Designing an antibody against a bacterial arylsulfatase

The target is a bacterial protein annotated as an arylsulfatase, possibly a single domain of it. The binder is an antibody Fv with a heavy chain (HC) and a light chain (LC).

Target sequence: MAVLKIISETGMFHSACCCTYSEPSTESWYGFLPAVHRRPVSKGKVDFADRSDKINHYITFEVNEGRLKKAVKATVAEYAEKDYILMVSDCVSFSADLARRCRLKVPRVNMTPYGFIEVLSWWNDYIKYE

Starting binder: VH: EVQLVESGGGLIQPGGSLRLSCAASGLTISSSVMSWVRQAPGKGLEWVSVINVGGNTNYADSVKGRFTISRDNSKNTLYLQMNSLRAEDTAVYYCARNTSYGLSWGQGTLVTVSS VL: DIQMTQSPSSLSASVGDRVTITCQASQDSGFGLNWYQQKPGKAPKLLIYDDDTLQTGVPSRFSGSGSGTDFTFTISSLQPEDIATYYCQQPGSKSITFGQGTRLEIK

A model of the two together, with the target as the first chain:
Amino acid sequence: MAVLKIISETGMFHSACCCTYSEPSTESWYGFLPAVHRRPVSKGKVDFADRSDKINHYITFEVNEGRLKKAVKATVAEYAEKDYILMVSDCVSFSADLARRCRLKVPRVNMTPYGFIEVLSWWNDYIKYE
Amino acid sequence: EVQLVESGGGLIQPGGSLRLSCAASGLTISSSVMSWVRQAPGKGLEWVSVINVGGNTNYADSVKGRFTISRDNSKNTLYLQMNSLRAEDTAVYYCARNTSYGLSWGQGTLVTVSS
Amino acid sequence: DIQMTQSPSSLSASVGDRVTITCQASQDSGFGLNWYQQKPGKAPKLLIYDDDTLQTGVPSRFSGSGSGTDFTFTISSLQPEDIATYYCQQPGSKSITFGQGTRLEIK
Repeated sequence: MAVLKIISETGMFHSACCCTYSEPSTESWYGFLPAVHRRPVSKGKVDFADRSDKINHYITFEVNEGRLKKAVKATVAEYAEKDYILMVSDCVSFSADLARRCRLKVPRVNMTPYGFIEVLSWWNDYIKYE
Repeated sequence: EVQLVESGGGLIQPGGSLRLSCAASGLTISSSVMSWVRQAPGKGLEWVSVINVGGNTNYADSVKGRFTISRDNSKNTLYLQMNSLRAEDTAVYYCARNTSYGLSWGQGTLVTVSS
Repeated sequence: DIQMTQSPSSLSASVGDRVTITCQASQDSGFGLNWYQQKPGKAPKLLIYDDDTLQTGVPSRFSGSGSGTDFTFTISSLQPEDIATYYCQQPGSKSITFGQGTRLEIK
């Protein structure tokens, strides 16, 4: 059993994911950022920084551990080659693609990190939503 | 195995009230997105109401203000309170779980609103 | 609210025929579209979810295609047991919408 946490950050339109595994007990962060800070269009980069101090809003799901590991690997690989383009291939689209690979009900259109999490809370069986 | 069993349907006069129940096994209603969907005789499917995991609700315009979706977690049961019933509310009412793969349906209970 | 227009309302075809049913949404919901089969006196049964993914145990003669606002359901070779009413369905932001249904009969 594993836990996928999807967050909205305080003060910025940013989303990130935290994956918590049980065997071994580990926690890893993933997100997608512009290589040039705050640029709506730039080269993208996959980010691994711990964002736990920046959480404004979040949702958590129970996910099969093997599925979560595969989803992370595939999403990171895909986004390693992407440009960052706000509302097209951005931090929310990264979180959405990861969630979709985990078989969550995910809208195909991009939205704000806060709005994205609210839509997820409406249609999915979640553990926690704050 | 998930099972949803609706009950509480019957014949009622216009203006009356009726409460439908949906007993669940193989799932926890308080941790599930649940809907009511109805089908008038010989007609199509019409969504009625949803309750999400957080307890937030929404309704079709045709029933808003008259119908209330709720749940009792101790009984693992979903409810639909129907007030001010009209002839056009005559339908089979289905309890459904919203999954990421679409709806999982009960067998339905018939509500007939007639003088 | 999103409206779903399903065509045709009824259809008569012979065993072995290719059958096509369409759904058009008034706007892109942002979610995948599902197809259900309903036989008289029974609850609907999910056949296809997320536009084109076949539910487990559903015969391969059933398929779905399309995206955005325009969706197609196909039976490649109609069988006698496929007599039913078919519905498309998709969630909106806080609601669910069904097409009005297509009654399929065998000639």

The site spans a target loop from R103 to M111 and a partly helical stretch from E118 to Y126. Binder residues carry HC or LC and are numbered sequentially along each chain, not by an antibody scheme. All structures and binding effects here come from computation, not experiment.

Variant 1. HC V33Y is predicted to be highly unfavorable for binding the target. HC V33, in CDR-H1, rests against target W123 and N124 and forms a backbone hydrogen bond to D125. With tyrosine, the complex cannot be placed reliably, probably because the ring is too large for this space. The starting design remains the running best.

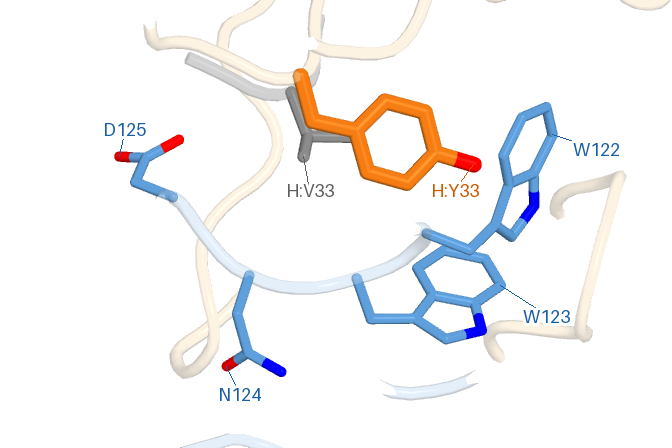
HC V33Y near target W122, W123, N124 and D125, with the old side chain gray, the new one orange and target residues blue. Only one of the repeated predictions is pictured each time, with dashes for its possible hydrogen bonds; the description keeps to bonds found in a majority of the models.

Variant 2. If the binder takes on LC D51Y, its engagement with the target is expected to be severely impaired. The CDR-L2 aspartate forms a salt bridge with target R108, whereas the tyrosine variant yields no trustworthy binding arrangement. Lost charge, added bulk or both could be responsible. The aspartate stays.

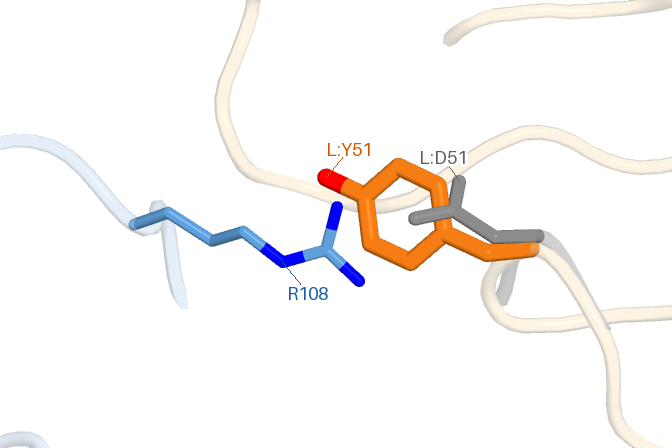
LC D51Y beside target R108, with the variant laid onto the earlier design's pose.

Variant 3. LC G30M, within the binding region, is predicted to favor binding. The CDR-L1 glycine offers only a backbone-to-backbone hydrogen bond with target R108. Methionine keeps it and reaches target P107, V109 and V119, plausibly covering a hydrophobic patch. Elsewhere, HC V50 gains contact with target W123, and LC P91 trades W123 for K105. This becomes the running best.

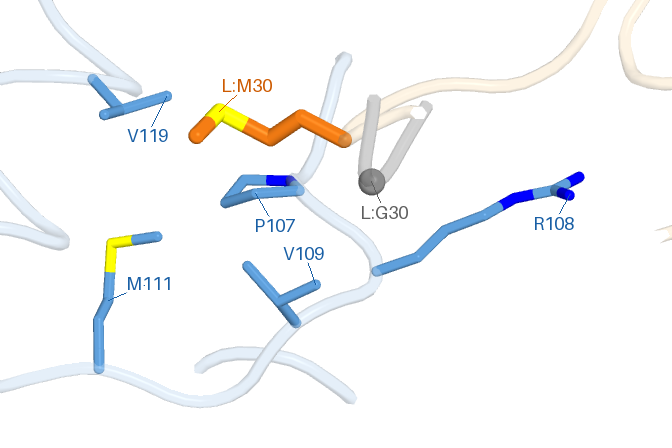
LC G30M with target P107, R108, V109, M111 and V119.

Variant 4. The thing to know about LC K94R is that it leaves the modelled interaction about the same. In the running best, this CDR-L3 lysine lies against target W122. Arginine does likewise and adds a salt bridge with target E118, which may be too exposed to water to pay off. The lysine is kept.

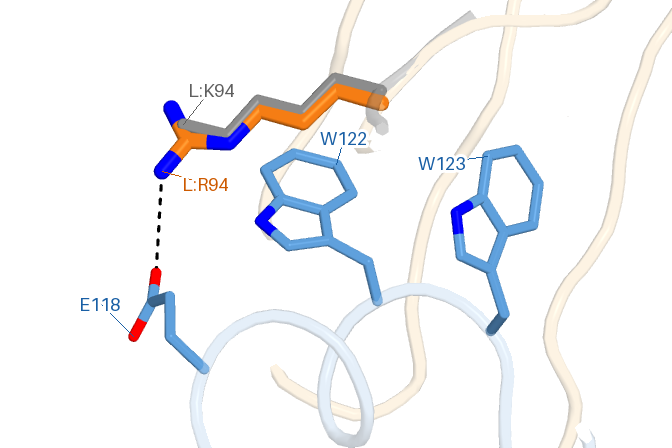
LC K94R with target E118, W122 and W123.

Variant 5. What HC S100A does to predicted binding is leave it roughly as is. The CDR-H3 serine donates a hydrogen bond to the backbone of target R103 and sits against L104 and K105. Alanine loses the bond but keeps the packing, suggesting that the hydroxyl contributes little. The running best is unchanged.

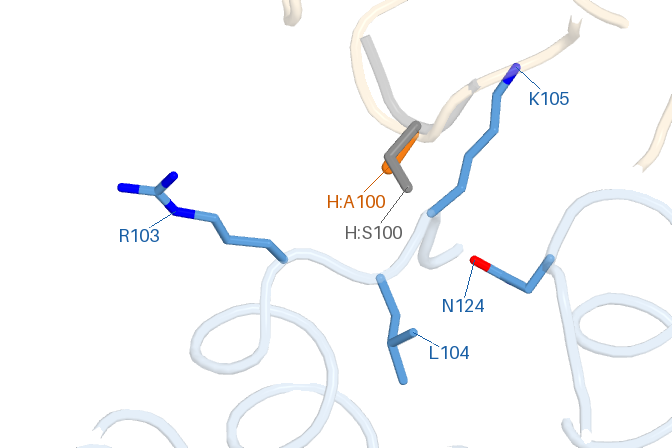
HC S100A with target R103, L104, K105 and N124.

Variant 6. The computed effect of HC S32K on binding is favorable. Serine and lysine alike only graze target D125 from CDR-H1, so the contacts do not explain the gain. Longer-range attraction between lysine and aspartate is one possibility. The mutation joins LC G30M in the running best.

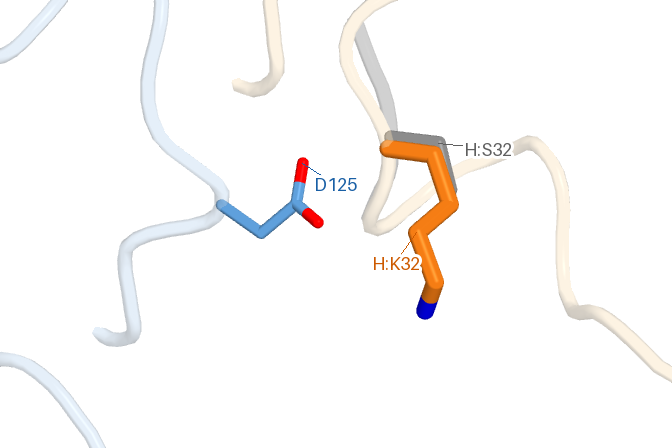
HC S32K near target D125.

Variant 7. For binding to the target, LC F31Q is predicted to be very unfavorable. The CDR-L1 phenylalanine nestles among target K105, V106, P107, V119 and W123, bridging both segments of the site. With glutamine, no dependable complex emerges. A polar amide is probably a poor substitute for a ring in these largely nonpolar surroundings, and the mutation is dropped.

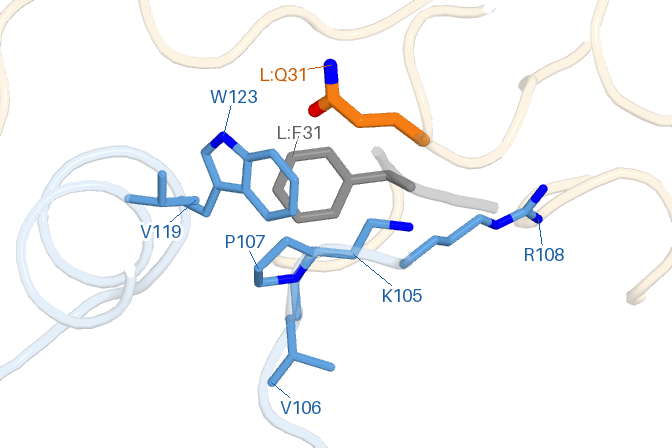
LC F31Q with target K105, V106, P107, R108, V119 and W123.

Variant 8. With LC M30E, the binder's engagement with the target is expected to be impaired. In the running best, methionine touches target P107, V109, M111 and V119. Glutamate retains only the backbone bond to R108. Although similar in length, it carries a charge that presumably suits this hydrophobic patch poorly. Methionine stays.

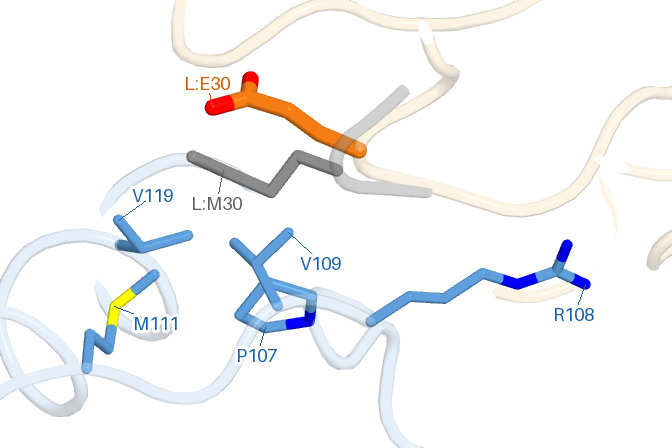
LC M30E with target P107, R108, V109, M111 and V119.

Variant 9. HC V33I, in CDR-H1, is predicted to disfavor binding strongly. Isoleucine keeps valine's contacts with target W123 and N124 and adds W122, but loses the backbone bond to D125. HC V50 and HC N98 also lose W123, and HC S100 loses its bond to target R103. Together with the tyrosine result, this suggests a space too tight for even one extra carbon. Valine stays.

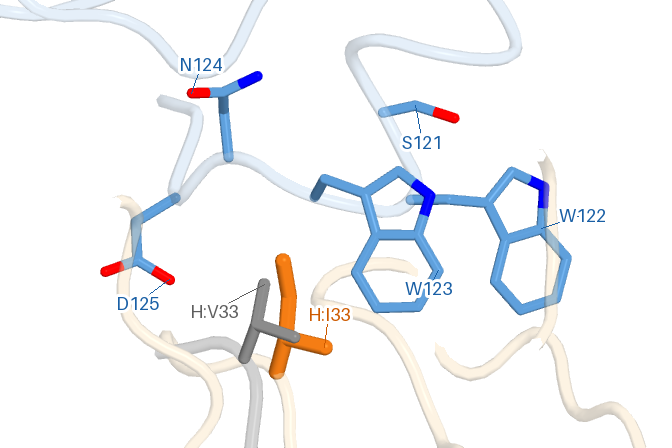
HC V33I with target S121, W122, W123, N124 and D125.

Variant 10. The thing to know about LC F31T is that it greatly weakens the predicted interaction. Phenylalanine spans target K105, V106, P107, V119 and W123, while threonine, like glutamine, leaves the binder without a reliable placement. Both smaller, polar replacements point to a need for a large nonpolar surface here. The running best keeps phenylalanine.

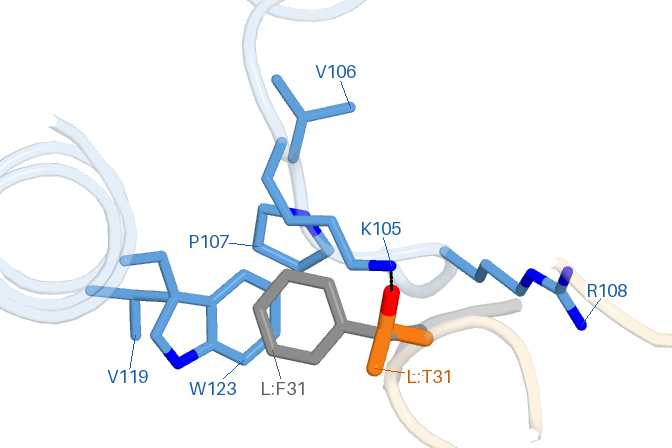
LC F31T with target K105, V106, P107, R108, V119 and W123.

Variant 11. What LC M30G does to modelled binding is weaken it. Returning to glycine preserves the backbone bond with target R108 but gives up P107, V109, M111 and V119. Since glycine, glutamate and methionine all make that bond, methionine's advantage most likely lies in its hydrophobic side chain. It is retained.

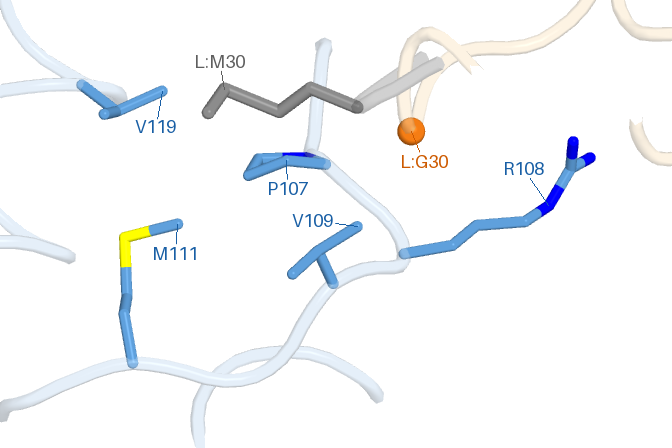
LC M30G with target P107, R108, V109, M111 and V119.

Variant 12. The effect of LC P91T on binding is predicted to be favorable. By now, this CDR-L3 proline merely brushes target K105. Threonine sits against both K105 and W123, restoring a tryptophan contact that the position had at the start. Its branched side chain or freer backbone may allow a closer fit. It enters the running best alongside LC G30M and HC S32K.

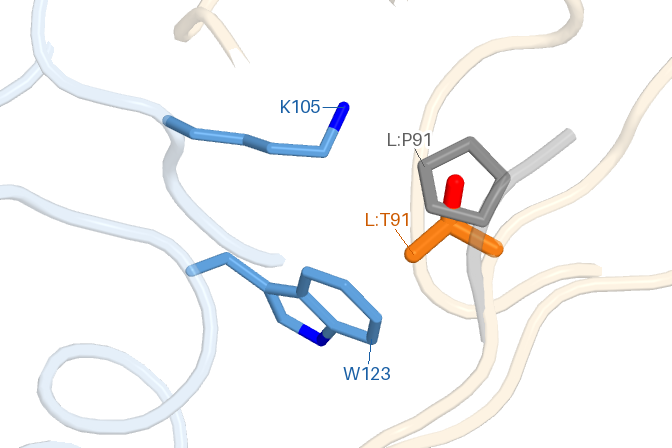
LC P91T with target K105 and W123.

Variant 13. LC K94R, on this updated background, has essentially no predicted effect on binding. Again both side chains lie against target W122, and arginine adds a salt bridge to E118. The repeat supports the view that an extra ion pair need not improve an interface. Lysine remains.

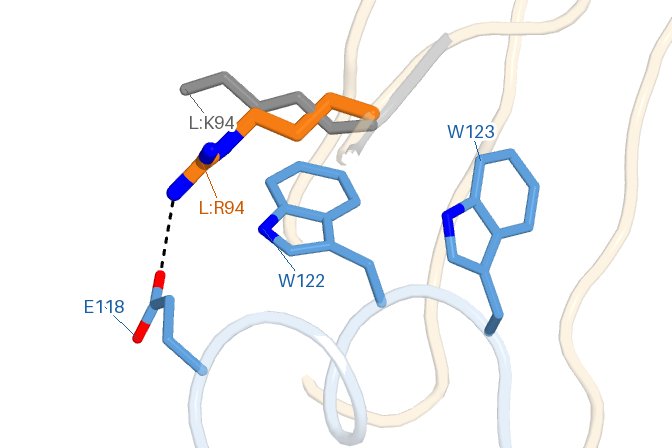
LC K94R with target E118, W122 and W123.

Variant 14. If the binder takes on HC G54V, its modelled engagement with the target is impaired. Both residues make a backbone hydrogen bond from CDR-H2 to target Y126, so the contacts leave the loss unexplained. The loop may need a backbone shape that is easy for glycine but strained for valine. Glycine is kept.

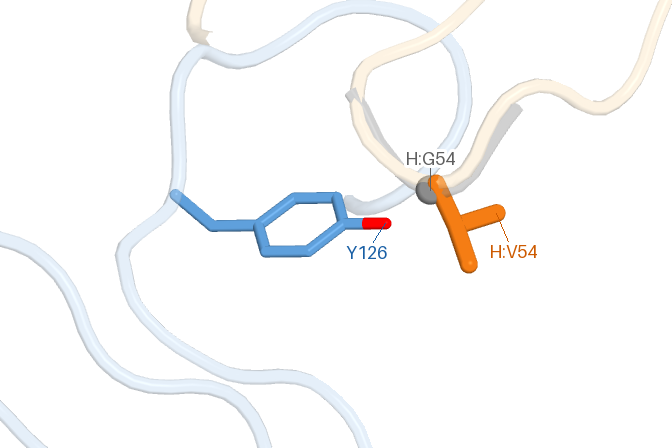
HC G54V beside target Y126.

Variant 15. HC Y101E, in CDR-H3, has a roughly neutral influence on predicted binding. Tyrosine only skims target R103, and glutamate makes no lasting contact despite its complementary charge. The position seems too peripheral to matter much, and the running best stands.

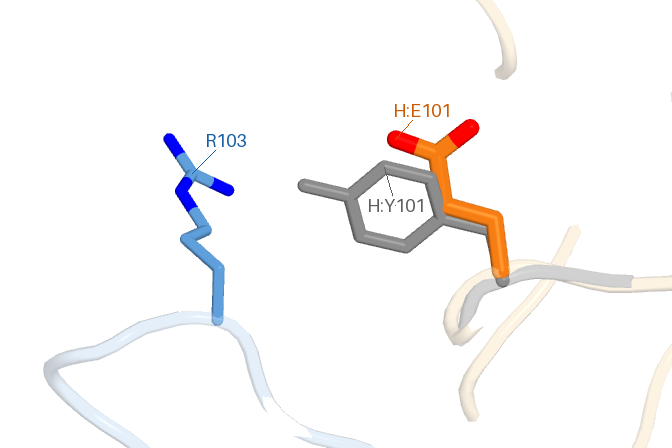
HC Y101E near target R103.

Variant 16. The thing to know about LC L33V is that it leaves the computed interaction largely alone. Neither leucine nor valine at this CDR-L1 position makes steady contact with the target, and the binder appears to tolerate the smaller side chain. The mutation is not carried forward.

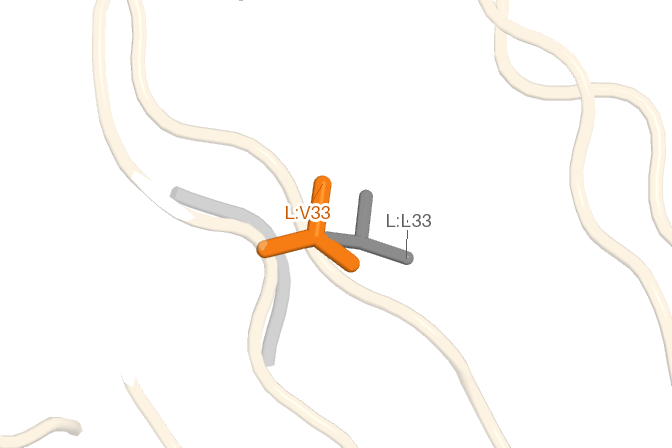
LC L33V, with no target residue close enough to be drawn.

The best design overall is variant 12, combining HC S32K, LC G30M and LC P91T. It is predicted to bind far better than the start, with a confidently modelled interface.

Final binder: VH: EVQLVESGGGLIQPGGSLRLSCAASGLTISSKVMSWVRQAPGKGLEWVSVINVGGNTNYADSVKGRFTISRDNSKNTLYLQMNSLRAEDTAVYYCARNTSYGLSWGQGTLVTVSS VL: DIQMTQSPSSLSASVGDRVTITCQASQDSMFGLNWYQQKPGKAPKLLIYDDDTLQTGVPSRFSGSGSGTDFTFTISSLQPEDIATYYCQQTGSKSITFGQGTRLEIK

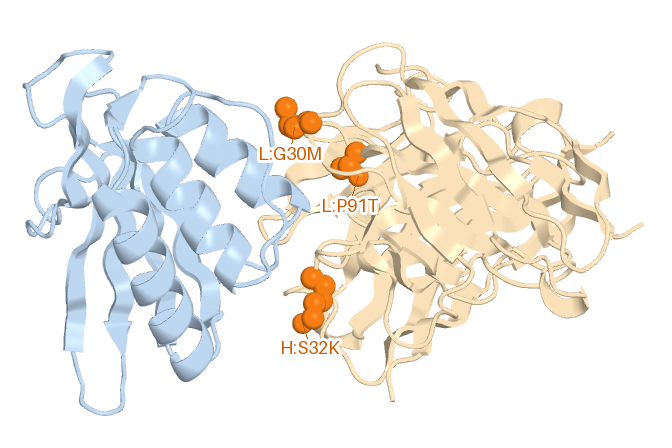
The whole final complex, with the target pale blue, the binder pale orange and side chains that differ from the start as orange spheres.

For this target, the predictions favor a binder that surrounds W122 and W123 and covers the neighboring hydrophobic patch. HC V50, HC N52, HC N56, HC N58 and LC K94 meet W122, while HC V33, HC V50, HC N98 and much of CDR-L3 meet W123. The favored side chains are a large aromatic at LC 31, a flexible hydrophobic methionine at LC 30, threonine at LC 91 and a compact valine at HC 33. Aspartate at LC 51 pairs with target R108, and HC R97, never varied, pairs with target D125. Lysine at HC 32 and glycine at HC 54 are also preferred, for less certain reasons.

The predictions argue against enlarging HC 33, putting smaller polar residues at LC 31, placing glycine or glutamate at LC 30, swapping the LC 51 aspartate for tyrosine, or putting valine at HC 54. The mutations tried at LC 33, LC 94, HC 100 and HC 101 are tolerated but bring no clear predicted gain.